# Side-chain replacements in a minibinder against acylphosphatase

The target was acylphosphatase, a small enzyme that hydrolyses acyl phosphates. The site combined a glycine-rich loop, the helix following it and a second loop nearby.

Target sequence: MTTVCVRAWVHGTVQGVGFRYSTQRQAKELGVKGYARNLDDGSVEVLACGEEKEVQALISWLKAGGPRSANVEKVLQEPHQPRQMPDSFTTA

Starting minibinder, 64 residues: SPPPSSLSRAELREEVKRQFWEDYADYRRRRGGRVGDDDEEDFYRNHPYVDEYAEEFADELENQ

The predicted pose of the binder on its target:
Amino acid sequence: MTTVCVRAWVHGTVQGVGFRYSTQRQAKELGVKGYARNLDDGSVEVLACGEEKEVQALISWLKAGGPRSANVEKVLQEPHQPRQMPDSFTTA
Amino acid sequence: SPPPSSLSRAELREEVKRQFWEDYADYRRRRGGRVGDDDEEDFYRNHPYVDEYAEEFADELENQ
Repeated sequence: MTTVCVRAWVHGTVQGVGFRYSTQRQAKELGVKGYARNLDDGSVEVLACGEEKEVQALISWLKAGGPRSANVEKVLQEPHQPRQMPDSFTTA
Repeated sequence: SPPPSSLSRAELREEVKRQFWEDYADYRRRRGGRVGDDDEEDFYRNHPYVDEYAEEFADELENQ
């Protein structure tokens, strides 16, 4: 059992269109923990922690465009080690 | 007794719509926009895609 964490930054028309909530729903279906947070530059920061396959599935979903209400132009990502492992998926 | 999460389909749809509204309202307020109680119904009228998501997510919630 291997838990991995990834931080991603989703750029595009991704704020105000239900993107964080849609990402939360997708993450919960996959069993992925973390958060989706609006940043001041208009992007959404996503922390995804969980089983490697499920985390990769969430990241792939973001790269494929996420919810239909959003227009995803670019997804940047990096491995991450949070100070505390999340126990839920939240929005901020 | 039934669990609190035994919402009707109509209640699930309304919960989803409110989540989309809150996401929009939060975005508008952070950009300095004035968003009041009367704007929620206008939001639903002007963003019909929200109804499609309410139906889709209610289906997912019922099937879990």

At the outset, binder helix 1 lay across target Gln15 to Gly18, Arg20 and Tyr21, while helix 3 faced target Tyr21, Ser22, Arg25 and the loop from Pro67 to Ser69. All structures and binding outcomes here were computed, and none was measured. Each step was made on the best design so far, called the template.

## Step 1: Phe20Ser

Phe20Ser, in binder helix 1, was predicted to diminish binding greatly. The phenyl ring had rested against target Val17, Gly18 and Tyr21, and with serine the binder could not be placed reliably. A small polar side chain probably left too much of that patch uncovered.

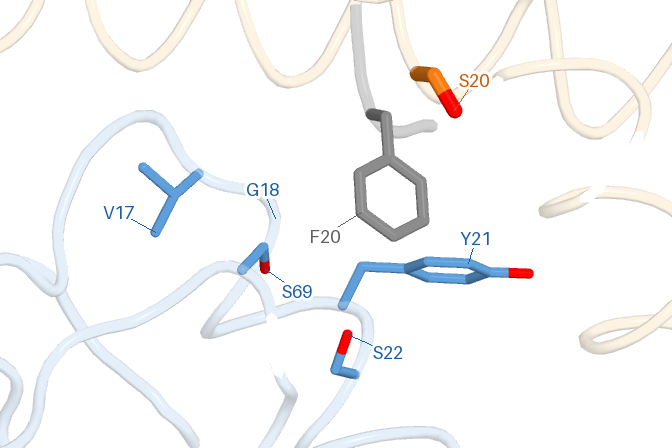
Phe20Ser laid onto the template's pose, with the old side chain in gray, the new in orange, and target Val17, Gly18, Tyr21, Ser22 and Ser69 in blue. The close-ups each come from a single predicted structure, whose polar contacts are dashed; the text counts only contacts that most of the models share.

## Step 2: Leu12Phe

With Leu12Phe, earlier in helix 1, computed binding went up. Leucine had made no lasting contact with the target, and phenylalanine only grazed target Arg25. An aromatic face can pair favorably with an arginine, but so light a touch hardly explained the gain. The variant became the template.

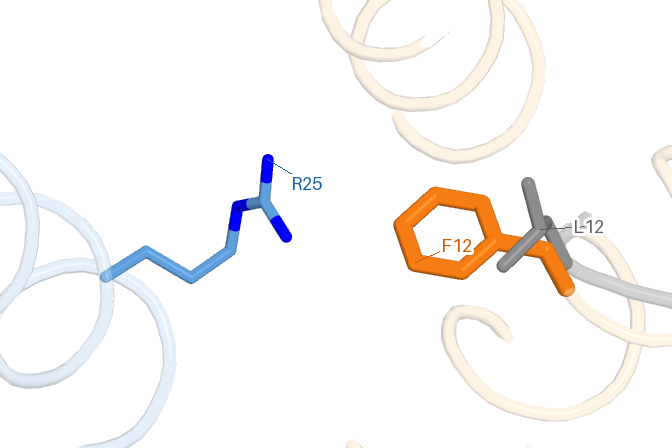
Leu12Phe beside target Arg25.

## Step 3: Phe57Ile

The helix 3 replacement Phe57Ile scored below the template. Phenylalanine had lain against both Tyr21 and Arg25 of the target, whereas isoleucine reached only Arg25. Binder Tyr53 also traded its hold on target Arg68 for a hydrogen bond to target Ser22, and binder Glu60 lost a salt bridge to Arg25. A broad ring seemed better suited to spanning this stretch of target helix.

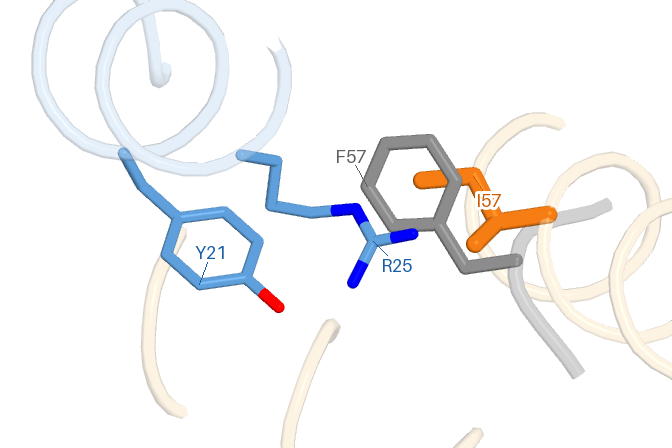
Phe57Ile with target Tyr21 and Arg25.

## Step 4: Asp26Trp

Predicted affinity was much lower after Asp26Trp in helix 1. The aspartate had formed a salt bridge with target Arg20; the indole leaned on target Asn38 instead. The new packing apparently could not repay the lost charge pair, and the extra bulk may have been a burden too.

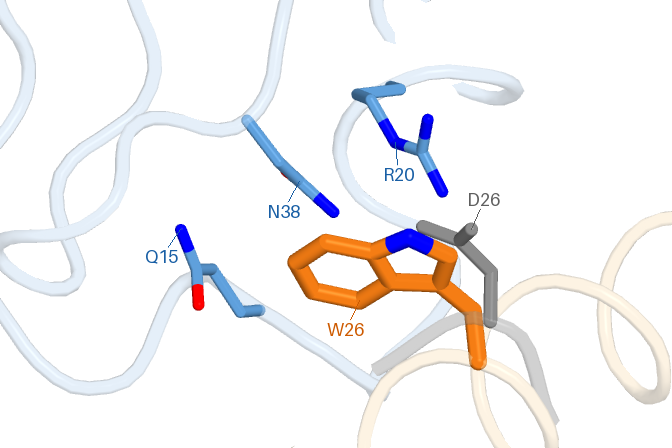
Asp26Trp among target Gln15, Arg20 and Asn38.

## Step 5: Phe20Leu

Phe20Leu made the modelled interaction far weaker. Leucine kept the contact with target Gly18 but gave up Val17 and Tyr21, and the links from binder Tyr53 to target Arg68 and from binder Glu60 to target Arg25 disappeared. Hydrophobicity alone therefore seemed insufficient, with the patch calling for the reach and flat face of a ring.

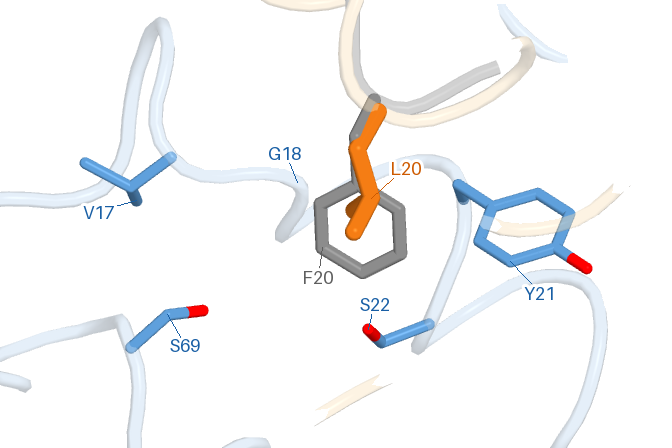
Phe20Leu facing target Val17, Gly18 and Tyr21.

## Step 6: Asp23Ile + Asp26Phe

Computed binding fell steeply with Asp23Ile + Asp26Phe, both in helix 1. Binder Asp23 had hydrogen-bonded to the backbone of target Gly16, Val17 and Gly18, and both aspartates had paired with target Arg20. Backbone amides beside an arginine make a natural seat for an anion, which nonpolar side chains cannot satisfy. That likely explained why no dependable pose emerged, though the cost could not be divided between the replacements.

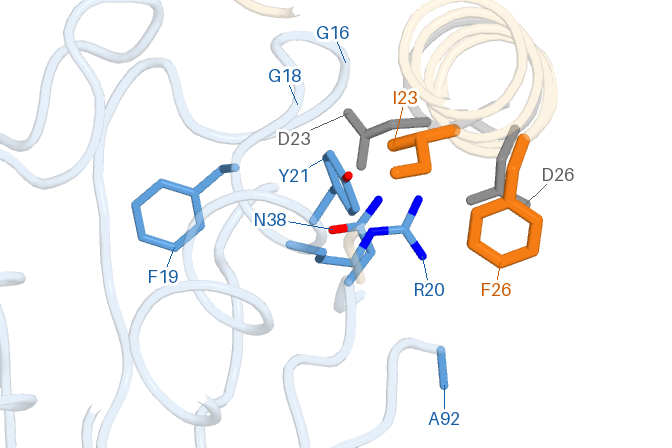
Asp23Ile + Asp26Phe laid onto the template's pose, near target Gly16, Gly18, Arg20 and Asn38.

## Step 7: Phe20Ile + Tyr24Thr

Another helix 1 pair, Phe20Ile + Tyr24Thr, scored far below the template. It removed the ring covering target Val17, Gly18 and Tyr21, along with a tyrosine that had merely brushed target Gly16, and the binder's placement became uncertain. The earlier replacements of binder Phe20 made that position the likelier cause, but Tyr24Thr was never tried alone.

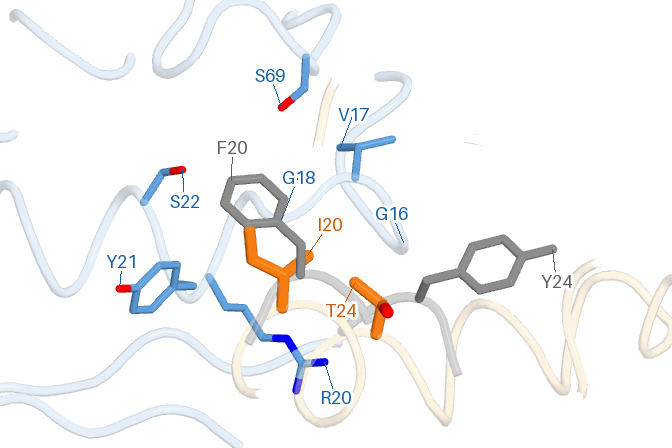
Phe20Ile + Tyr24Thr superposed on the template's pose, with target Gly16, Val17, Gly18 and Tyr21.

## Step 8: Gln19Ala

Trimming a helix 1 side chain with Gln19Ala lowered predicted affinity. Alanine still touched target Tyr21, as glutamine had, and binder Val16 settled against the same ring, but the salt bridge from binder Glu60 to target Arg25 was lost. The longer glutamine may have covered the tyrosine more fully or helped set the binder's angle.

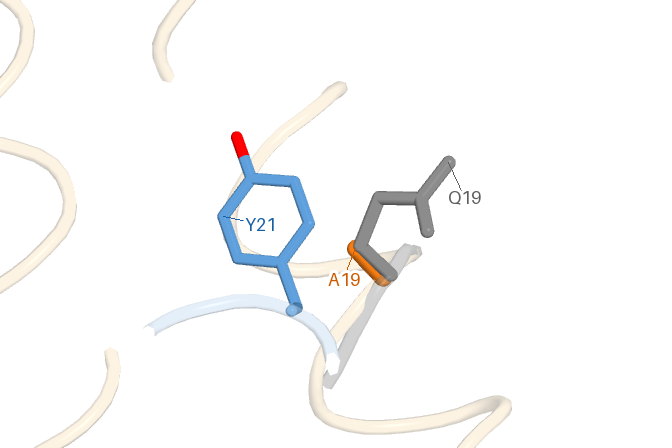
Gln19Ala against target Tyr21.

## Step 9: Asp23Tyr + Tyr49Leu

The modelled interaction got much weaker with Asp23Tyr + Tyr49Leu, in helices 1 and 3. Binder Asp23 had engaged the target's glycine-rich loop and Arg20, and binder Tyr49 had rested on target Ser69; the variant found no convincing pose. A bulky neutral ring in the carboxylate's place was the more plausible problem, although the leucine could have contributed.

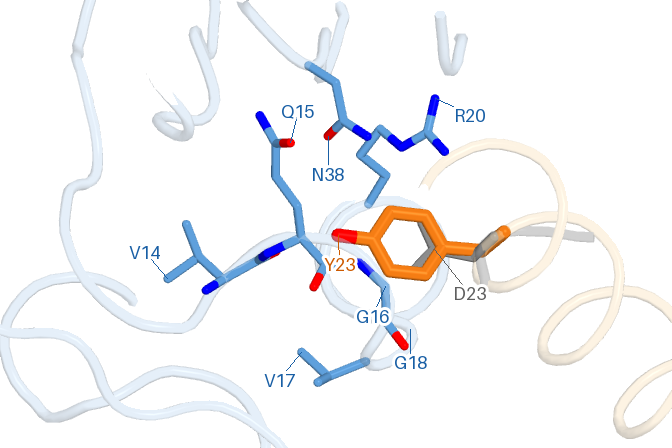
Asp23Tyr laid onto the template's pose, beside target Val14 to Gly18, Arg20 and Asn38.

## Step 10: Tyr53Ile

Tyr53Ile, in helix 3, was predicted to boost binding. Tyrosine had lain against target Arg68 and hydrogen-bonded to its backbone. Isoleucine gave up that bond but fitted against both Arg68 and Ser69, while binder Arg30 gained a hydrogen bond to the backbone of target Ala92. A compact hydrophobic side chain may have seated this loop more comfortably. The replacement joined Leu12Phe in the template.

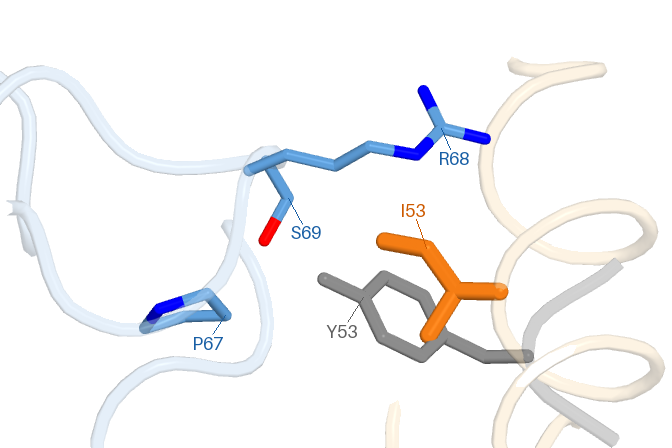
Tyr53Ile with target Pro67, Arg68 and Ser69.

## Step 11: Pro3Val + Tyr49Val

Pro3Val + Tyr49Val left computed binding about level. Binder position 3, in the opening loop, stayed free of the target. At position 49, tyrosine's contact with target Ser69 gave way to a faint touch on Arg68 and Ser69. Binder Arg30 also lost its bonds to the backbone of target Asn38 and Ala92, suggesting that neither these nor the tyrosine ring were essential. The template was retained.

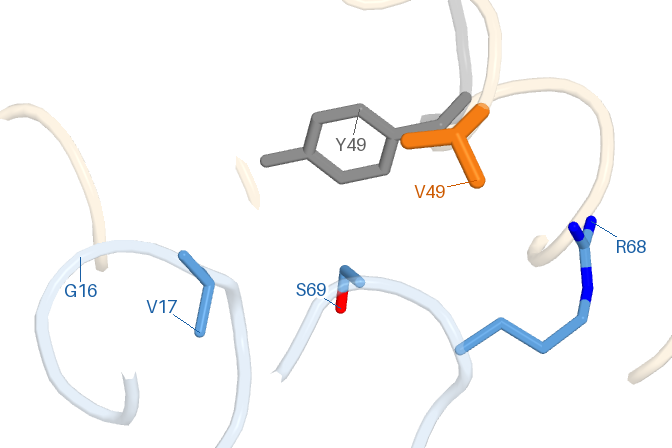
Tyr49Val near target Gly16, Val17, Arg68 and Ser69.

## Step 12: Ile53Ser

With Ile53Ser, computed binding went down. Where isoleucine had fitted against target Arg68 and Ser69, serine scarcely reached Ser69, and neighboring binder Glu52 lost its salt bridge to Arg68. The benefit of replacing tyrosine thus seemed to depend on keeping enough nonpolar bulk to meet the loop.

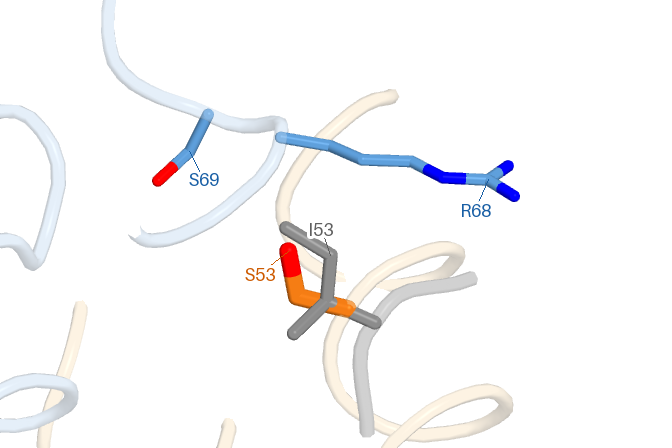
Ile53Ser beside target Arg68 and Ser69.

## Step 13: Asp38Ser

Predicted affinity was essentially unchanged by Asp38Ser in binder helix 2. Neither side chain made a persistent contact with the target, so this charge probably lay too far from the interface to matter. The replacement was not kept.

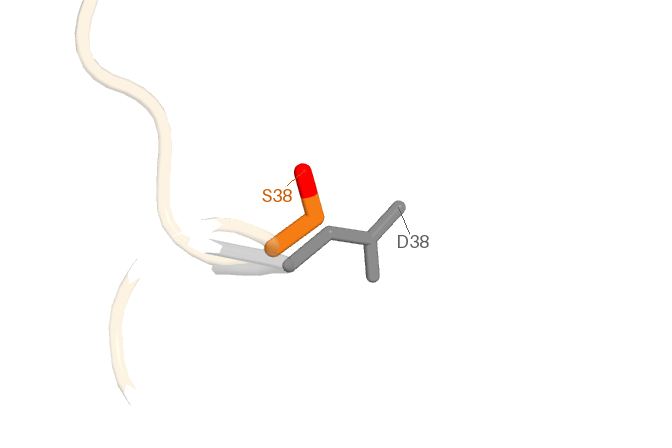
Asp38Ser, with no target residue near enough to be drawn.

## Step 14: Gln19Asp

Gln19Asp was predicted to diminish binding sharply. Aspartate kept the contact with target Tyr21 and even formed a salt bridge with target Arg25, but binder Glu60 lost its own bridge to that arginine, and binder Arg30 let go of target Ala92. The new charge pair may simply have displaced an existing one while putting a carboxylate against an aromatic surface. The contacts did not fully explain the size of the drop.

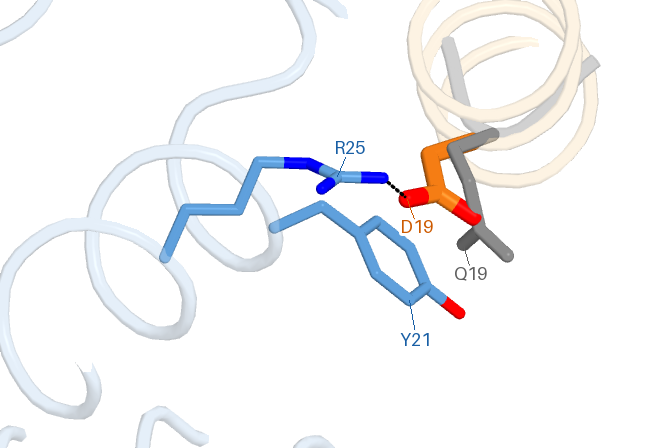
Gln19Asp with target Tyr21 and Arg25.

## Step 15: Val16Leu

Val16Leu, in helix 1, scored far below the template. Valine had only skimmed target Tyr21, yet with leucine the binder had no trustworthy placement. The longer side chain might have crowded the tyrosine or disturbed the binder's own helices, but the contacts could not say.

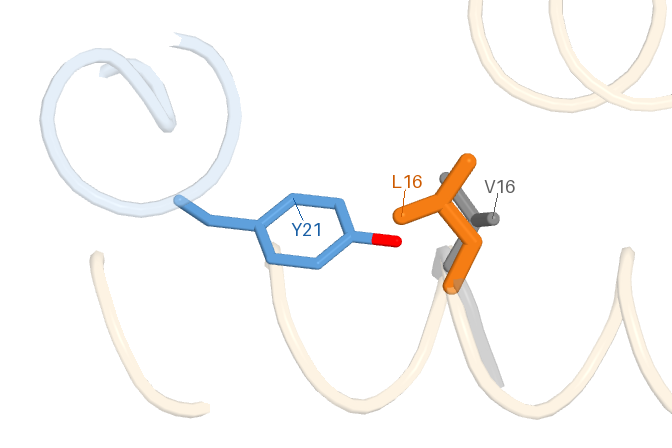
Val16Leu laid onto the template's pose, next to target Tyr21.

## Step 16: Asp37Pro + Phe57Tyr

The modelled interaction got stronger with Asp37Pro + Phe57Tyr. Binder position 37, in helix 2, had no steady contact before or after. Tyrosine at 57 preserved the ring's packing against target Tyr21 and Arg25, adding a hydrogen bond to target Ser22 and a backbone hydrogen bond with Arg25. The new hydroxyl offered an attractive explanation, although an effect of proline on the fold could not be excluded. Both replacements entered the template.

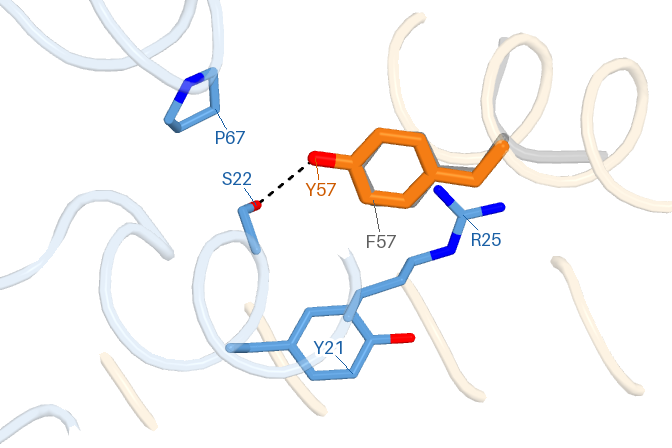
Phe57Tyr among target Tyr21, Ser22, Arg25 and Pro67.

## Step 17: Gln19Thr + Tyr57Leu

After Gln19Thr + Tyr57Leu, predicted affinity was far lower. Threonine still met target Tyr21, and leucine still met Tyr21 and Arg25, but the hydrogen bonds of binder Tyr57 were gone. So were the salt bridges from binder Asp26 to target Arg20 and from binder Glu60 to target Arg25. Each position had already been sensitive on its own, so either replacement could have contributed.

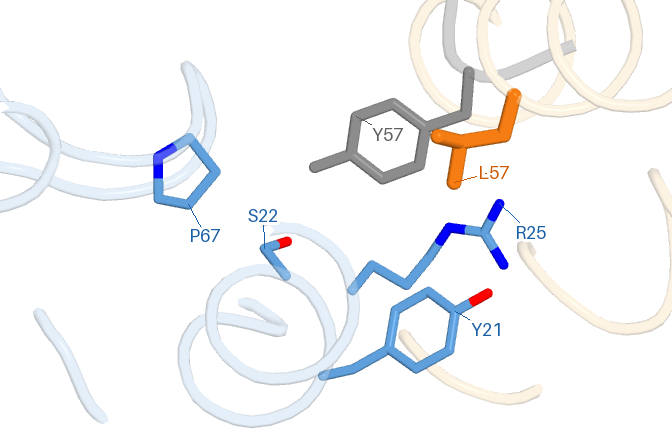
Tyr57Leu facing target Tyr21, Ser22, Arg25 and Pro67.

## Step 18: Ser5Gly

Ser5Gly scored about the same as the template. Neither residue held on to the target from this spot in the binder's opening loop, where extra flexibility presumably mattered little. The template stayed as it was.

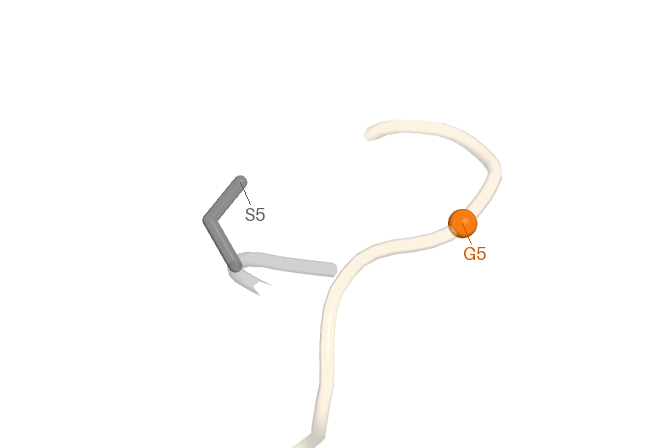
Ser5Gly with the old binder laid onto the new pose and no target residue close enough to show.

## The final design and what the target wants

The best design carried Leu12Phe + Asp37Pro + Tyr53Ile + Phe57Tyr. Its predicted affinity was far higher than that of the start, and its interface was modelled with confidence.

Final sequence: SPPPSSLSRAEFREEVKRQFWEDYADYRRRRGGRVGPDDEEDFYRNHPYVDEIAEEYADELENQ

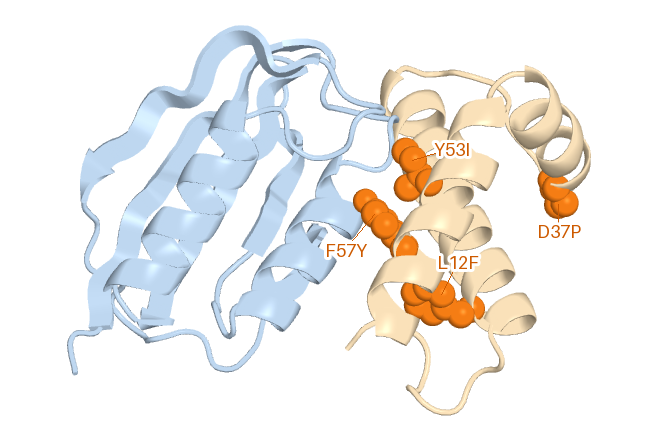
The whole final complex, with the target pale blue, the binder pale orange and the side chains that differ from the start as orange spheres.

On binder helix 1, the predictions favored an aromatic Phe20 over target Val17, Gly18 and Tyr21, a carboxylate at 23 against the glycine-rich loop, and another at 26 sharing target Arg20. The case for Asp23 rested on its contacts and on paired replacements. Binder Val16 and Gln19 were best left in place beside target Tyr21.

On helix 3, they favored a compact hydrophobic Ile53 against target Arg68 and Ser69, and a ring at 57 across target Tyr21 and Arg25, with tyrosine also reaching Ser22. Binder Glu52 and Glu56 paired with target Arg68, and binder Glu60 with target Arg25, though these glutamates were never varied. At the rim, phenylalanine was preferred to leucine at binder position 12.

The predictions argued against swapping the rings at binder positions 20 and 57 for aliphatic side chains, making the acids at 23 and 26 hydrophobic, putting serine at 20 or 53, shortening Gln19 or enlarging Val16. The replacements tried in the opening loop and at positions 38 and 49 made little difference to computed binding.